# A minibinder against a NifU domain protein

The target is a nitrogen-fixing NifU domain protein from Candidatus Parvarchaeota, possibly one domain of a longer chain. All structures and outcomes here come from a prediction model, and real binding may differ.

Target sequence: MEDDKFYELVELYRNPEHYGKLSKYNYSENGYSPSCGDKFSVYLDVENGIVKDASFDGKGCVISTVSLSKLCSFLIGKPLKEIEKMELKDVESLLGIEDISISRVKCATVGLDAVKKVYKEVKGS

Starting design: SDEDLSPAELDAAIADTESTIEISEELLSEVVPDPRIAFYRDGRRFIRRSKRRLRRLRRLRAAA

The two are predicted to dock like this:
């Protein structure tokens, strides 16, 4: 069972779900982690506070890539405001990983931080 | 079976297994390295199996 989850993440890194710029989106933000060298963009189609679609592109480590893919899958169909209180532990739950090493925390949260910036933009508009 | 693979299929399987090991080792390096943690233990087991298969594939390719 844990072998299946480990392999799932390896395959997700190879073929990330929700990878590529959306054809229709109204918000985008960059995510950057200097410690990991990650550089990603996220794209959201937000209508009436609901995430209709989500995607990302860019380059980074395994954790950052799979966390972005899982985060996009999680958000679609949900109120964007749910991002406001999400933290590292929620990302770990999405991945099925018990303890991400301290040196990789910023890699794991790069997507979460970018989507929180989108939420601030949505609130301010 | 690996023994039934053509030389081209062996080359592809070798490349795929090498890639799987590289990605798996990077993923495992990003978590706490504690064998009491299931994800870490299971990842180590997966990598060992993958390395064993890679050695078998390379032997078959050398003999082909």

The binder has 64 residues and meets the target with two helices and the loop between them. Helix 1 runs from the target's R14, across F6, L9 and V10, to V62, I63 and R104. The loop follows target residues I97 to D99, and helix 2 lies against E2, D3, F6 and Y7 near the target's N terminus. Each design is made from the parent, the best design so far, and compared with it.

## The target's E98 and R14

The first mutation is A to E at position 38, where the alanine in helix 2 only grazes the target's E98. The ranking is essentially unchanged, and the parent stays. Binder E38 makes a backbone hydrogen bond to E98 but brings two negative charges together, effects that may cancel.

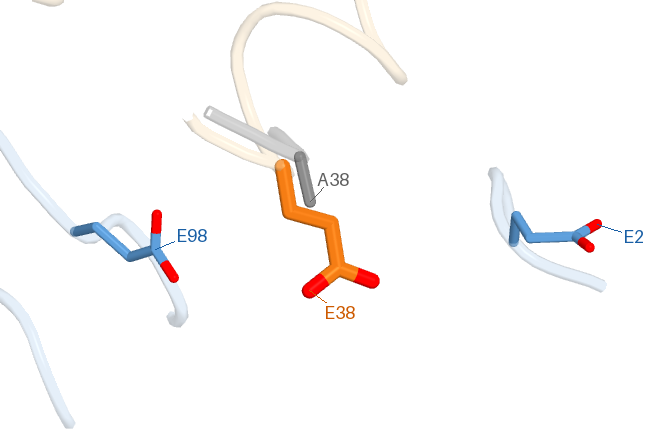
A to E at position 38 near target E2 and E98, with the old side chain gray, the new one orange and target residues blue. Only one of the repeated predictions is pictured each time, with dashes for its possible hydrogen bonds; only those that persist from model to model count as bonds in the text.

Next comes I to M at position 23. The isoleucine rests against the target's V10, Y13 and R14. This design ranks lower. Methionine loses V10, and contacts loosen along helix 1 at positions 16, 27 and 30. A flexible, unbranched side chain probably seats the helix less firmly.

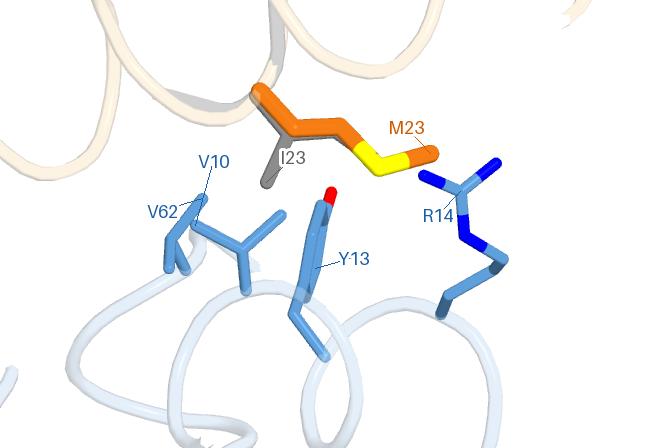
I to M at position 23, with target V10, Y13, R14 and V62.

One design combines T to W at position 20, G to Q at 43, R to T at 45 and R to K at 49. The threonine hydrogen-bonds to the target's R14, the glycine skims F6, and both arginines form salt bridges with D3. The set is predicted to impair binding severely, and the binder cannot be placed reliably. Added bulk or weaker pairing with D3 could be responsible, but the mutations cannot be separated.

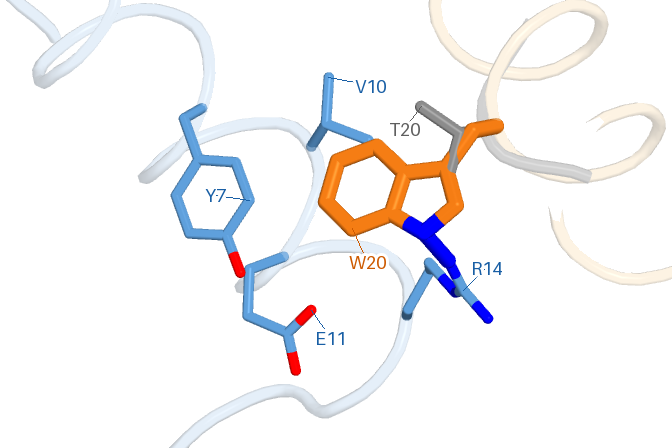
T to W at position 20, with target Y7, V10, E11 and R14.

## Helix 1 beside the target's V62 and R104

E to S at position 30 changes a glutamate that touches the target's C61, I63 and R104 and hydrogen-bonds to S101 and the I63 backbone. The mutation is computed to be favorable, giving a new parent. Serine keeps the S101 bonds and still touches I63 and R104. Binder I23 now reaches the target's V62, although binder L27 leaves I63. A small residue may let the helix settle more comfortably here.

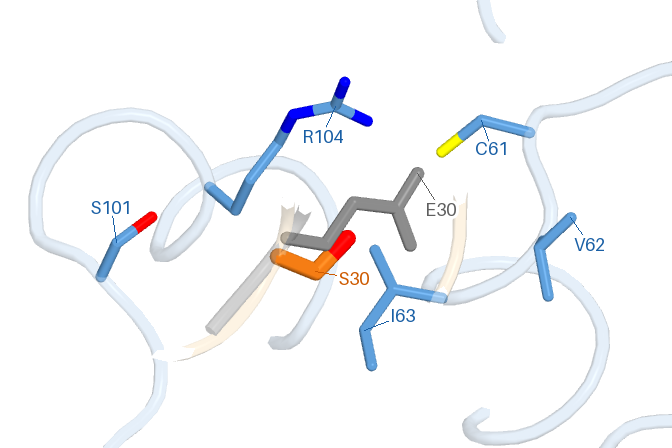
E to S at position 30, with target C61, V62, I63, S101 and R104.

The following design has I to L at position 23, E to R at 26, I to M at 37 and D to F at 42. On the target, the old residues respectively touch V10, Y13, R14 and V62; touch C61 and V62 while pairing with R104; touch D99; and lie by E2 and D3. It ranks level with the parent and is set aside. Arginine gives up the R104 salt bridge and leucine loses V62, while methionine shifts to E98 and phenylalanine removes a repulsion with D3. Gains may be masking losses.

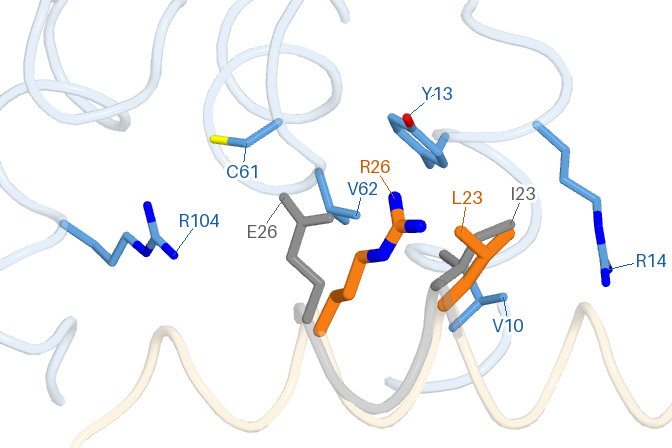
I to L at position 23 and E to R at 26, with target V10, Y13, R14, C61, V62 and R104.

E to D at position 26 shortens the side chain that contacts the target's C61, hydrogen-bonds to the V62 backbone and pairs with R104. This is predicted to improve binding and is carried forward. Aspartate keeps the salt bridge and touches V62, and binder S30 gains a hydrogen bond to R104. The shorter acid perhaps holds that arginine in a better position, outweighing the lost C61 contact and backbone bond.

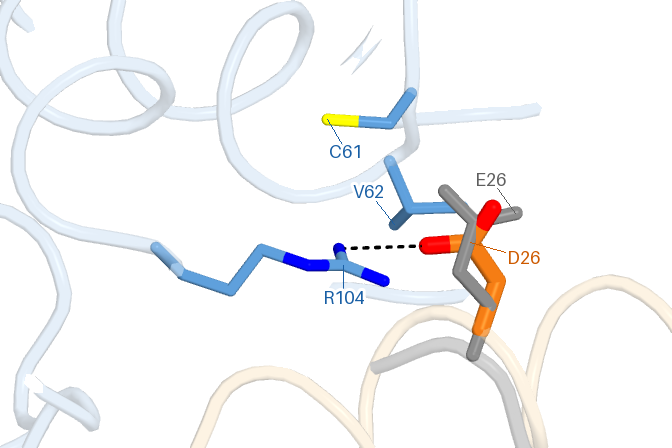
E to D at position 26, with target C61, V62 and R104.

## The nonpolar surface around the target's F6 and V10

F to A at position 39 removes a ring lying among the target's K5, F6, L9 and I97. The design ranks below the parent. Alanine reaches only I97, and binder V31 loses its own contact there. The ring likely fills a hydrophobic space that a methyl group leaves open.

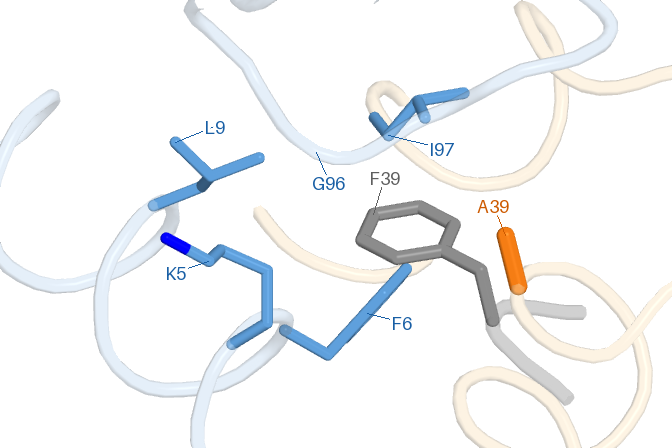
F to A at position 39, with target K5, F6, L9, G96 and I97.

Another design carries I to R at position 23, V to H at 31, I to V at 37 and F to V at 39. The old residues meet, in order, the target's V10 and its neighbors, I97, D99, and the patch around F6. The combination is computed to be very unfavorable and yields no trustworthy complex. Disturbing nonpolar contacts in both helices and the loop at once is a plausible cause.

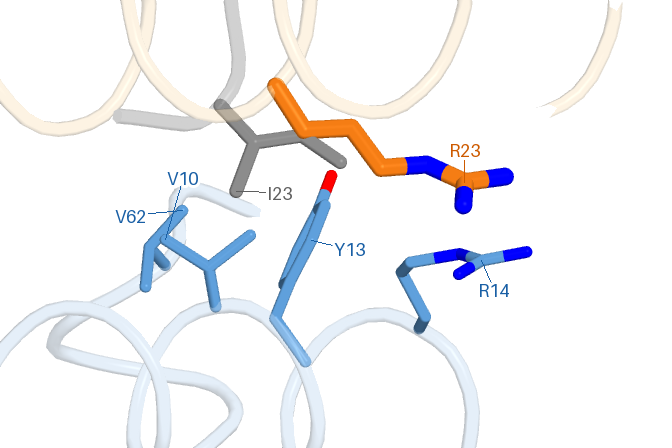
I to R at position 23, with target V10, Y13, R14 and V62.

T to F at position 20 replaces the threonine that hydrogen-bonds to the target's R14. Predicted binding hardly moves, so the parent is retained. The ring lies against Y7, V10 and R14, apparently trading a polar bond for nonpolar contact of similar worth.

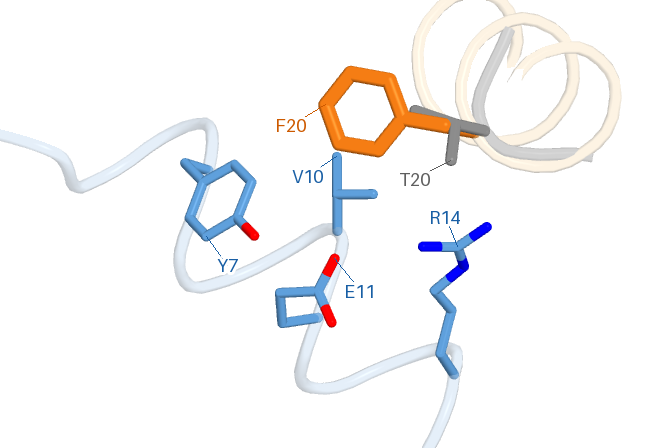
T to F at position 20, with target Y7, V10, E11 and R14.

## From the target's R104 to I97

With D to W at position 26, the residue changed is the aspartate that touches the target's V62 and pairs with R104. This design ranks far lower. Tryptophan touches both residues, but the salt bridge is gone, as is the hydrogen bond from binder S29 to R104. Since a design with arginine here held level, the ring's bulk may matter as well as the missing charge.

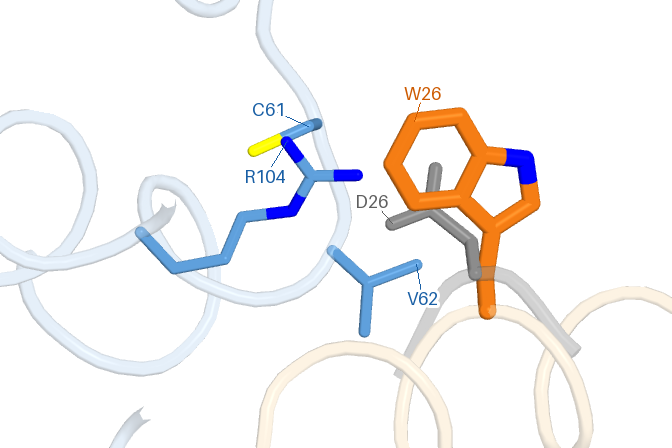
D to W at position 26, with target C61, V62 and R104.

D to G at position 16 comes with D to E at 26, S to E at 29 and V to F at 31. The aspartates pair with the target's R14 and R104 respectively, the serine bonds to R104, and the valine touches I97. Together the mutations are predicted to impair binding greatly. Glycine gives up the R14 salt bridge, the R104 bridge moves to position 29, and phenylalanine reaches I97 and I100. Losing the hold on R14 and undoing the earlier gain at 26 may both contribute.

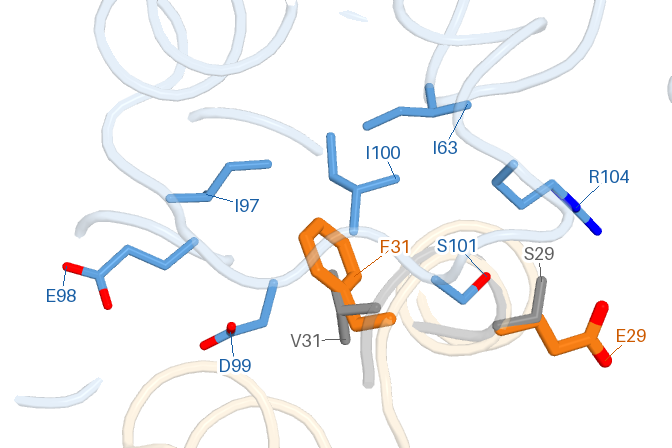
V to F at position 31 and S to E at 29, with target I63, I97 to S101, and R104.

L to D at position 27 alters a leucine nestled against the target's F6, L9 and V62. The computed effect is strongly unfavorable. Aspartate loses L9, binder I23 leaves V62, and binder S30 loses contacts with S101 and R104. Burying a carboxylate among hydrophobic side chains is costly, which probably unsettles the helix.

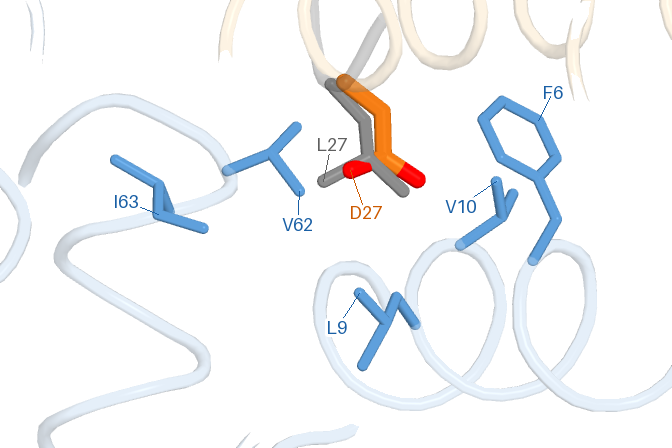
L to D at position 27, with target F6, L9, V10, V62 and I63.

The next set is I to Q at position 23, L to I at 28, V to Y at 31 and F to Y at 39. The old side chains cover the target's nonpolar surface, including V10, V62, F6, L9 and I97. The design ranks far below its parent. Glutamine bonds to R14 but leaves V10 and V62, while the tyrosine at 39 bonds to the E98 backbone and leaves K5, F6 and L9. The isoleucine and the other tyrosine both touch F6. The new hydrogen bonds seem not to repay the lost hydrophobic contact, though no mutation is isolated.

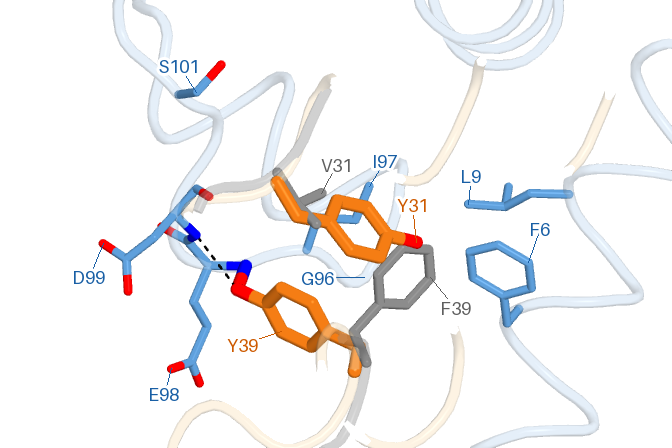
F to Y at position 39 and V to Y at 31, with target F6, L9, G96 to D99, and S101.

## Both helices and the connecting loop

D to E at position 2 joins T to I at 20, A to E at 38 and G to L at 43. The aspartate and alanine have no consistent partner on the target, the threonine bonds to its R14, and the glycine brushes F6. This design ranks higher and becomes the parent. Isoleucine touches Y7, leucine covers F6, and positions 38 and 39 make backbone hydrogen bonds with E98, while position 2 stays unengaged. Binder S19 bonds to R14, and binder L27 shifts from F6 and L9 toward I63. Better cover of the target's aromatic rings may explain the gain, but the credit belongs to the set.

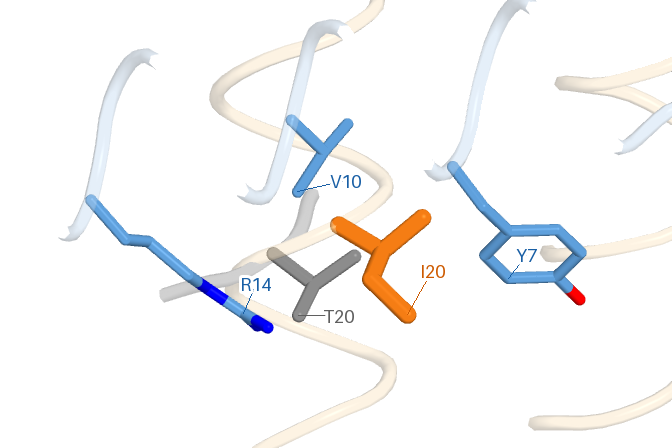
T to I at position 20, with target Y7, V10 and R14.

I to L at position 23 now appears alone, replacing the isoleucine against the target's V10, Y13, R14 and V62. It is predicted to impair binding. Leucine keeps the other contacts but loses R14. As with methionine, the site seems to prefer isoleucine's shape, and the earlier set containing this leucine may have hidden a cost.

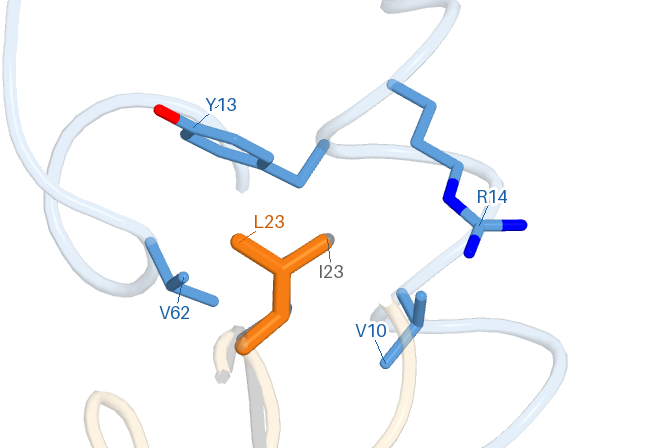
I to L at position 23, with target V10, Y13, R14 and V62.

I to V at position 23 is combined with L to K at 27, L to R at 43 and F to Y at 46. The old helix 1 residues cover the target from V10 to V62 and I63, and the helix 2 pair touches F6, with the phenylalanine also meeting D3 and Y7. The ranking falls sharply, and no dependable arrangement emerges. Putting charges onto nonpolar surface is a likely, though untested, explanation.

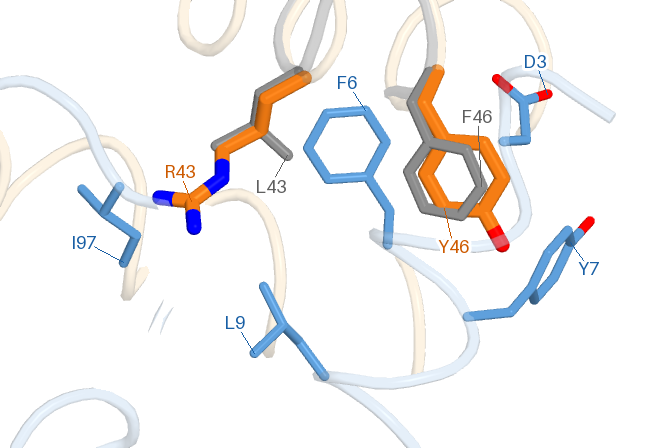
F to Y at position 46 and L to R at 43, laid onto the parent's pose, with target D3, F6, Y7, L9 and I97.

S to T at position 30 adds a methyl group to the serine that touches the target's I63 and bonds to S101 and R104. The mutation is computed to be neutral and is not kept. Threonine preserves the S101 bonds but loses the one to R104, suggesting that the latter is dispensable.

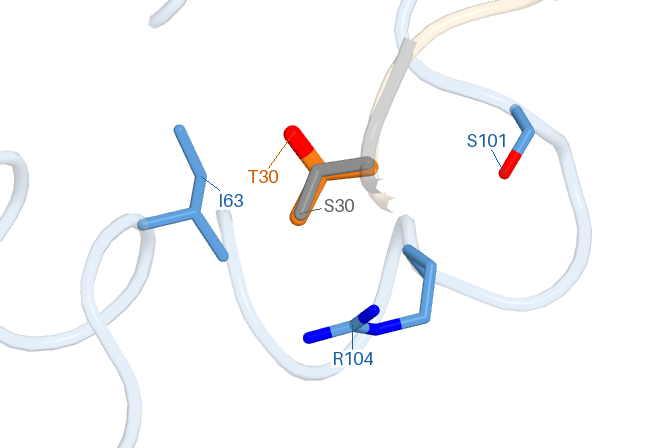
S to T at position 30, with target I63, S101 and R104.

V to I at position 31 enlarges a loop residue that now only skirts the target's I97 and D99 to S101. The design ranks about the same, leaving the parent in place. Isoleucine also makes only glancing contact, so its extra carbon seems to find little to fill.

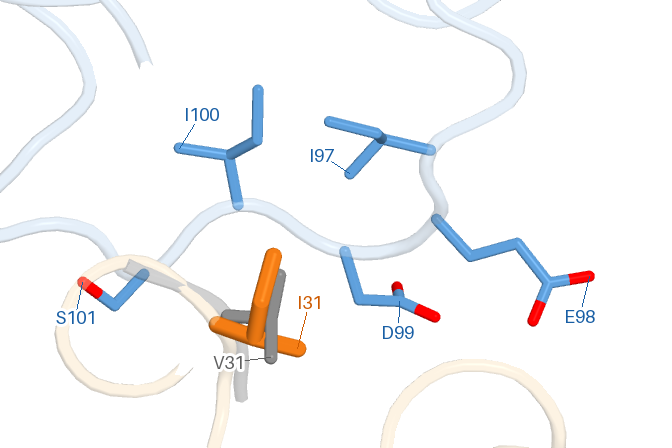
V to I at position 31, with target I97, E98, D99, I100 and S101.

## What the target favors

The best design carries D to E at position 2, T to I at 20, E to D at 26, E to S at 30, A to E at 38 and G to L at 43. It ranks far higher than the start, and its interface is predicted with confidence.

Final design: SEEDLSPAELDAAIADTESIIEISEDLLSSVVPDPRIEFYRDLRRFIRRSKRRLRRLRRLRAAA

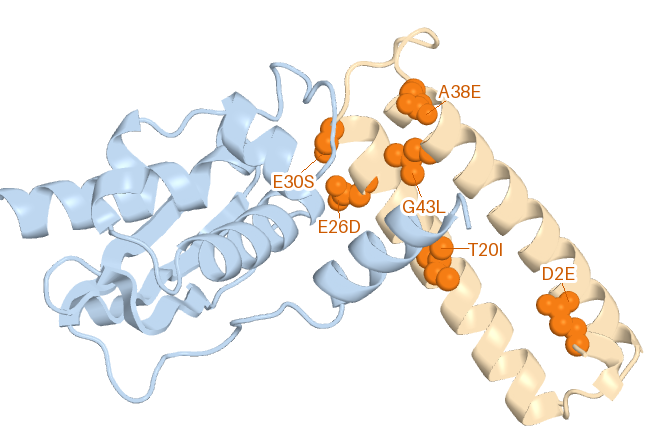
The whole final complex, with the target pale blue, the binder pale orange and side chains that differ from the start as orange spheres.

The predictions favor a hydrophobic center: isoleucine at binder position 23 against the target's V10, Y13 and V62, leucine at 27 by V62 and I63, and phenylalanine at 39 among F6, L9 and I97. Nonpolar residues at 20, 43 and 46 extend the cover over F6 and Y7, although their separate benefits are not established.

Near the target's R104, the predictions favor short side chains, with aspartate at 26 and serine or threonine at 30, where the backbone bonds to S101. The best design also pairs binder D16 with the target's R14, pairs binder R45 and R49 with the target's E2 and D3, and makes backbone bonds to E98 and D99. These contacts persist but were never removed singly.

The changes to avoid, by these predictions, are an acid at 27, tryptophan at 26, loss of the ring at 39, methionine or leucine at 23, and making several of the central hydrophobic positions polar at once.